Designing a minibinder for Enterococcus FlgN

The target is the flagellar protein FlgN from Enterococcus, possibly just one domain of it. The binding site is a helical surface where leucines, an isoleucine and a tyrosine lie among polar and charged residues.

Target sequence: MDDKLQAKKTYYQKFLGYTEQQILELSTSIADQQKLLVKPENNEFEQKILVKKLASDKRKMQSFLNGEGLLRSILQQLDNIHTTIANQDQNNSLWNRFFRSSSNELANHQKLLHTYELLFEEIMKGLYSDTQKASPYKKLVPKERYR

Starting binder sequence: SKLEEFKEKAPEVKEEIKNTKPDAATELIALLDFGEDAVDTLMESGGSPEQIRKIEEILEEALELVELQIEQAKEARQ

This is the structural model for those sequences.
């Protein structure tokens, strides 16, 4: 297997794991805040704080859900690239005949992957701007992609 | 704006790729769907001029990619 392709897959799998953890934590936080919001002992100030926090957490959760979708699409494209390379090694028999693929099939998958990566990067930048002090994005920087 | 142009073009391009290259349409439509979600997010919450410009560039690239697939499919049928 191409070591560069596997390193990239490992990189995005770490992002996916982080994203799933954030969704779980936000889901728990949202549920807890909803329980606190209905308590009769809350004063008006406490209610306003809970409503703002709940709205903020719901926006963050939606952004992580979109990021999860992009990450799964990226990982699928990495698998598609791996399959395309393997089929080229098999002399282009059944795969090329069945799909009538052009000589640029690999390039098309690579362009699609690149576009997904750019879109994911912009979404994750926006998502982490509110948490810069403990940004998980910096912990996942690719300089350590080999280990 | 280029964000509004993307929102106008994306539905038409999605329909065309379904008709001309249905075997690849799912992935290309998903890319355009993610792009439309990004535009909706920027229009509702706003973004810095730099973020908007970068998203516009990405969306233009996405349309070019899908349009290239459409053109290649049309040429293959000739």

The 78-residue binder meets this site with its second and third helices. Every structure and change in binding described here is a computational prediction, not an experimental observation. Each design makes one swap in the running best, initially the starting sequence, and is compared with it.

1. L31F is predicted to weaken binding. The binder's Leu31, on helix 2, nestles against the target's Leu112, Thr115 and Tyr116 and makes a backbone hydrogen bond to that tyrosine. With phenylalanine, the binder cannot be placed reliably. The ring is still hydrophobic but may be too bulky for this space, and Leu31 stays.

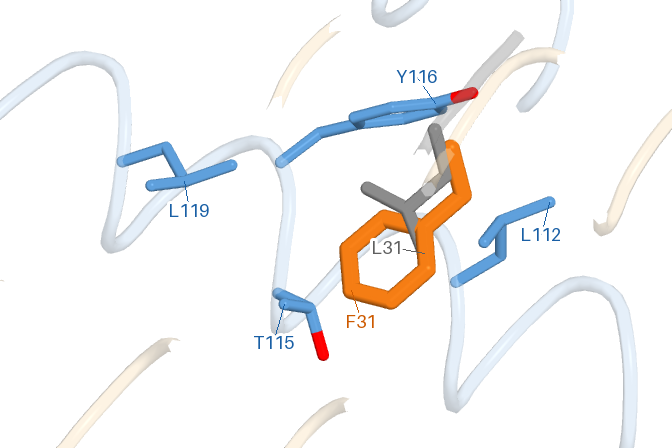
L31F beside target Leu112, Thr115, Tyr116 and Leu119, with the old side chain in gray, the new one in orange and target residues in blue. In every panel, a dashed line is a polar contact in that particular model; some don't hold up in repeat predictions, and the text doesn't count them.

2. With I58T, predicted affinity falls. Ile58, on the binder's helix 3, rests against the target's Leu118 and Leu119, while the threonine version has no dependable bound structure. A smaller, polar side chain probably covers those two greasy leucines poorly.

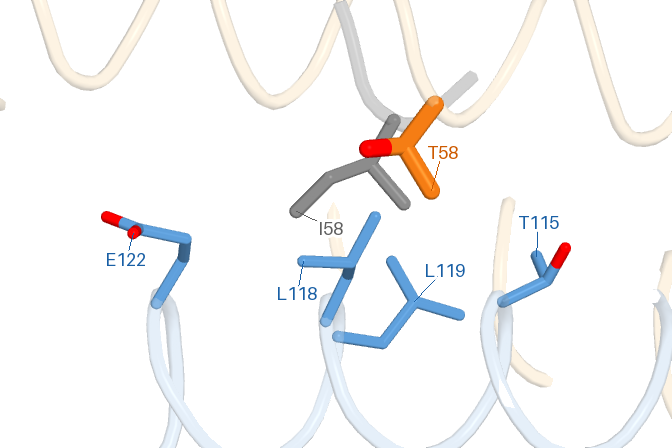
I58T with target Thr115, Leu118, Leu119 and Glu122.

3. The G35P design is expected to be a weaker binder. The binder's Gly35 only grazes target Leu119, and with proline the binding arrangement becomes uncertain. Proline lacks the backbone hydrogen that helices rely on, so it may distort helix 2 right beside the interface.

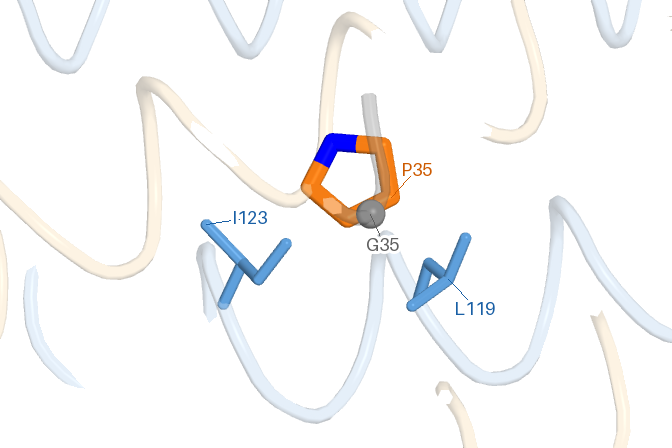
G35P near target Leu119 and Ile123.

4. The predicted effect of A62V is negative. Ala62, on binder helix 3, makes only glancing contact with target Thr115, and valine yields no trustworthy complex. Light contact need not mean spare room: the branched side chain may crowd the target, and it also suits a helix less well than alanine.

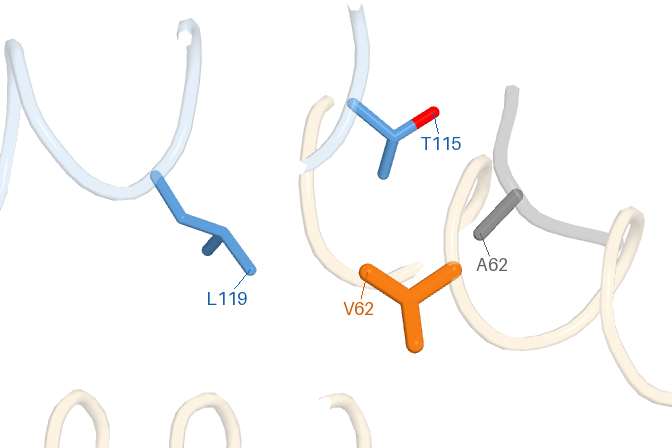
A62V near target Thr115 and Leu119.

5. I58K is predicted to be harmful. The isoleucine that meets target Leu118 and Leu119 gives way to a charged residue, and the binder's placement becomes unclear. Target Glu122 offers a possible salt bridge nearby, but the lysine and threonine results together suggest that hydrophobic coverage matters more here.

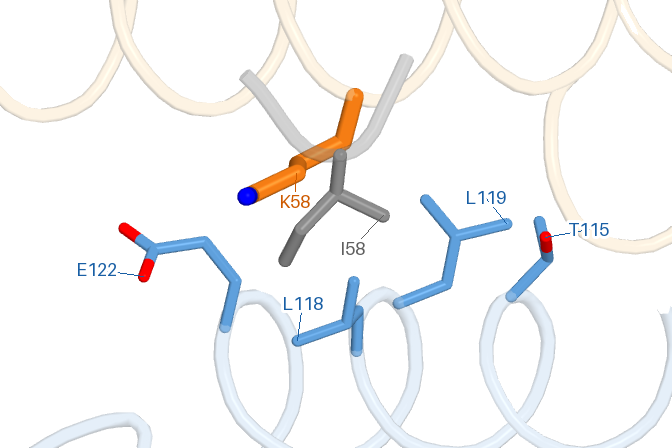
I58K with target Thr115, Leu118, Leu119 and Glu122.

6. Predicted affinity falls with L31V. Valine is one carbon shorter than leucine and may not reach across target Leu112, Thr115 and Tyr116, although no reliable structure is available to confirm this. With both a larger and a smaller replacement disfavored, the position appears to select for shape.

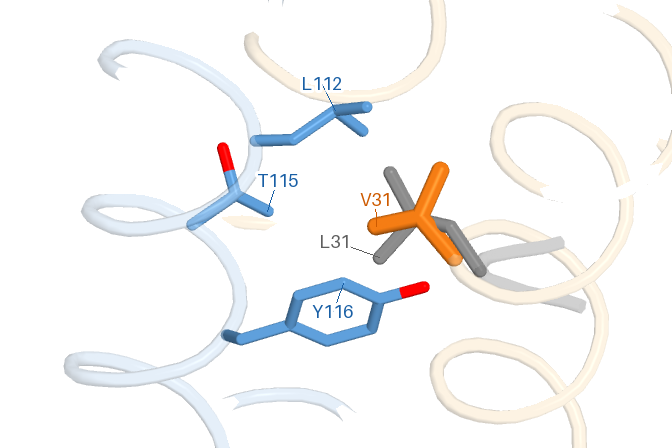
L31V beside target Leu112, Thr115 and Tyr116.

7. E61L is expected to give a weaker binder. Glu61, on binder helix 3, just brushes target Leu118. Two leucines could in principle pair up, but no convincing complex emerges, so the contacts leave this result unexplained. The starting sequence remains the running best.

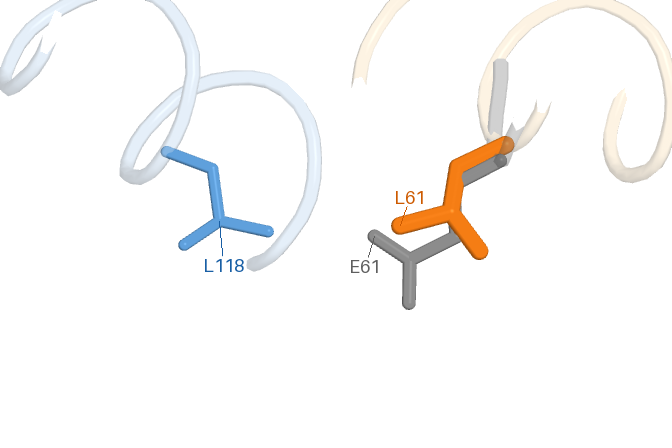
E61L near target Leu118.

8. T41E is predicted to strengthen binding. Thr41, on binder helix 2, has no consistent partner on the target, whereas glutamate forms a hydrogen bond with target Ser63. Its longer reach or negative charge may help, as may its greater tendency to form a helix. This design becomes the running best.

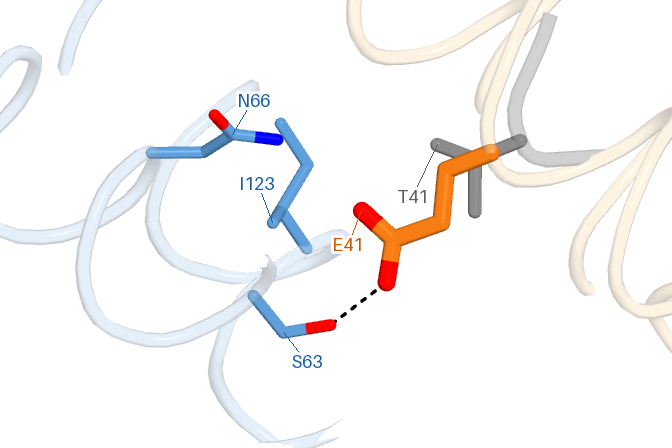
T41E with target Ser63, Asn66 and Ile123.

9. With E27R, predicted affinity falls sharply. Glu27, on binder helix 2, hydrogen-bonds to target Gln77 and Asn80 and has a backbone hydrogen bond to target Tyr116. Arginine leaves the binder without a credible docking position. It reverses the charge, adds bulk and replaces hydrogen-bond acceptors with donors, any of which could upset this polar patch.

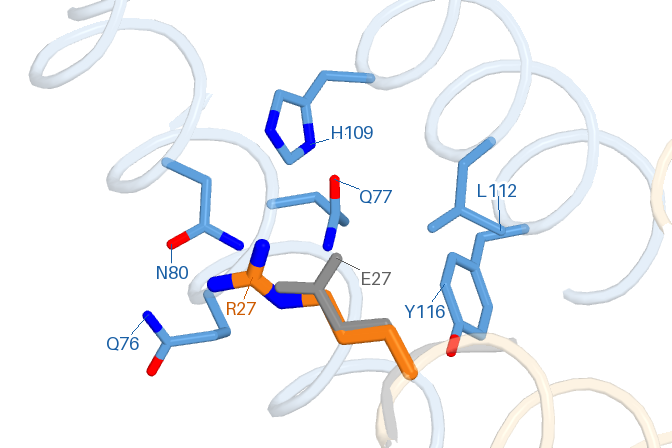
E27R laid onto the earlier design's pose, with target residues including Gln77, Asn80 and Tyr116.

10. F34V has a negative predicted effect. From binder helix 2, the Phe34 ring spans target Gly69, Leu70, Ser73 and Tyr116, of which valine reaches only Leu70. Binder Asp37 gains contact with target Asn66, but binder Leu31 loses target Leu112. The broad ring probably fills space beside the target's glycine that valine cannot, and Phe34 is kept.

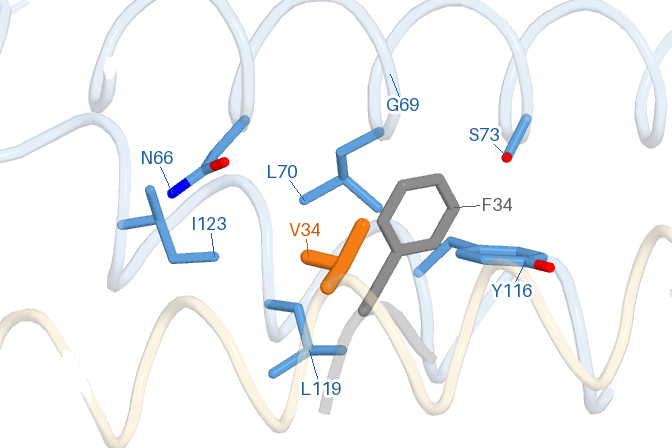
F34V with target residues including Gly69, Leu70, Ser73 and Tyr116.

11. The E41R design is expected to be a weaker binder. Arginine keeps a hydrogen bond to target Ser63, adds one to its backbone and lies against it as well. These richer contacts do not explain the outcome. Charge, or the cost of pinning down a flexible side chain, may be responsible, and Glu41 stays.

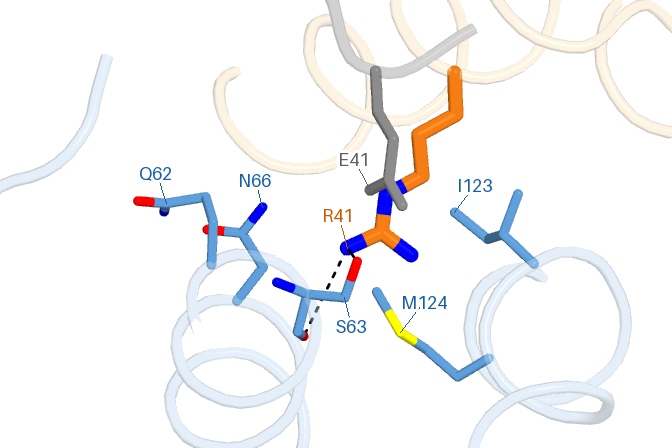
E41R with target residues including Gln62, Ser63 and Asn66.

12. Predicted affinity rises with D33N. Neither aspartate nor asparagine at this spot on binder helix 2 touches the target consistently, and the hydrogen bond from binder Glu41 to target Ser63 disappears. The contacts offer no explanation, though removing a negative charge might ease repulsion within the acidic binder. The running best now carries T41E and D33N.

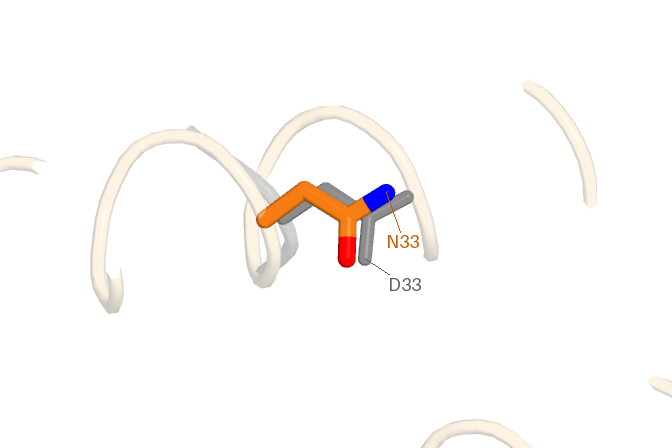
D33N, with no target residue close enough to be drawn.

13. A62L is predicted to weaken binding greatly. Where the binder's alanine lightly meets target Thr115, leucine leaves the complex unresolved. Leucine is comfortable in helices, so excess bulk is the simplest explanation that fits both this swap and the earlier valine.

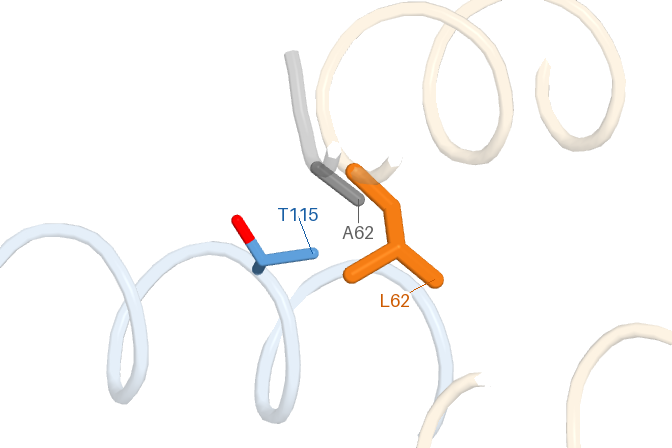
A62L near target Thr115.

14. The predicted effect of F34I is strongly negative. In the running best, binder Phe34 lies against target Gly69, Leu70 and Tyr116; with isoleucine, no reliable binding mode is found. Like valine, isoleucine branches close to the backbone and probably cannot stand in for a flat aromatic surface.

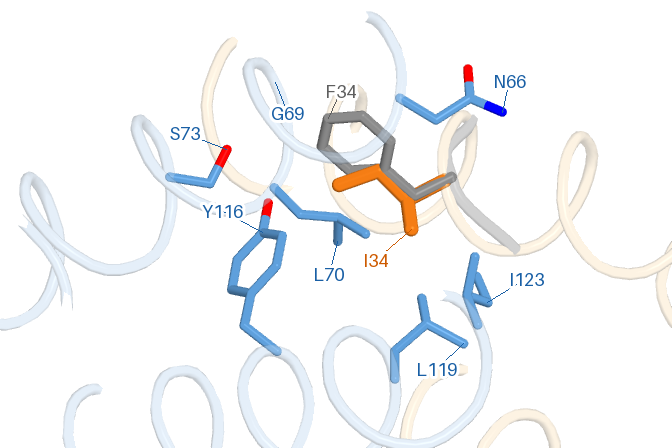
F34I laid onto the earlier design's pose, with target residues including Gly69, Leu70 and Tyr116.

15. E27Q is predicted to be helpful. Glutamine retains the backbone hydrogen bond to target Tyr116 but loses the bond to target Gln77, and binder Gln69 loses its hydrogen bond to target Asn108. Lost bonds do not account for a gain. Taken with the arginine result, this suggests that a neutral side chain of glutamate's size suits the position, perhaps because it sheds water more easily. E27Q joins the running best.

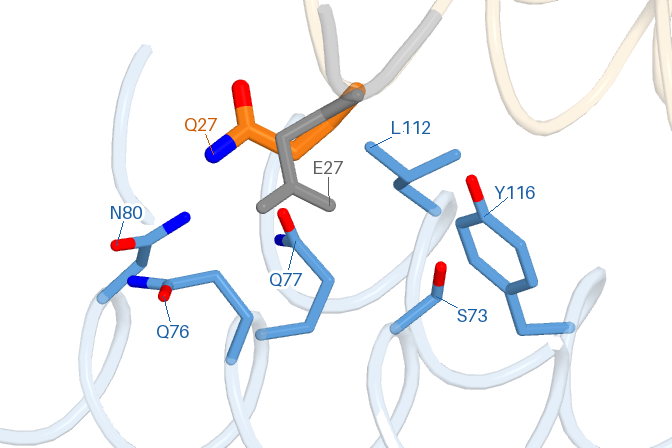
E27Q with target residues including Gln77, Asn80 and Tyr116.

16. L42I is predicted to weaken binding. Neither side chain at this position on binder helix 2 has lasting contact with the target, and the hydrogen bond from binder Gln69 to target Asn108 actually returns. The cause may lie within the binder, where isoleucine's branching could disturb the helix or its packing. Leu42 stays.

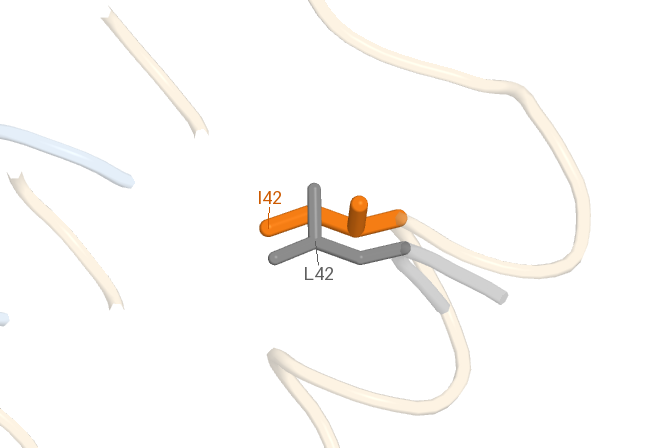
L42I, with no target residue near enough to be drawn.

The best design overall is design 15, which combines E27Q, D33N and T41E and is expected to be a much stronger binder than the start. Its interface is modelled with confidence.

Final binder sequence: SKLEEFKEKAPEVKEEIKNTKPDAATQLIALLNFGEDAVDELMESGGSPEQIRKIEEILEEALELVELQIEQAKEARQ

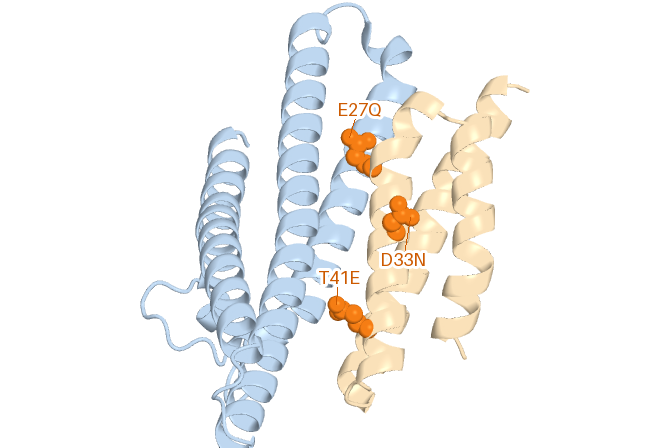
The whole final complex, with the target in pale blue, the binder in pale orange and side chains that differ from the start as orange spheres.

The predictions favor a binder with a closely fitted hydrophobic center. That means leucine at position 31 against target Leu112, Thr115 and Tyr116, phenylalanine at 34 across target Gly69, Leu70 and Tyr116, and isoleucine at 58 over target Leu118 and Leu119. In the final model, binder Leu28 and Leu65 also meet target Leu112, and binder Gln72 hydrogen-bonds to target Asn108, though none of these was varied.

Around that center, the predictions favor neutral amides at binder positions 27 and 33, glutamate at 41 and 61, leucine at 42 and a small alanine at 62. They argue against resizing Leu31, replacing the Phe34 ring with a branched chain, making position 58 polar or charged, enlarging Ala62, and putting proline at 35 or arginine at 27 or 41. Extra hydrogen bonds alone are a poor guide to predicted affinity here, where side-chain shape and charge appear to count for more.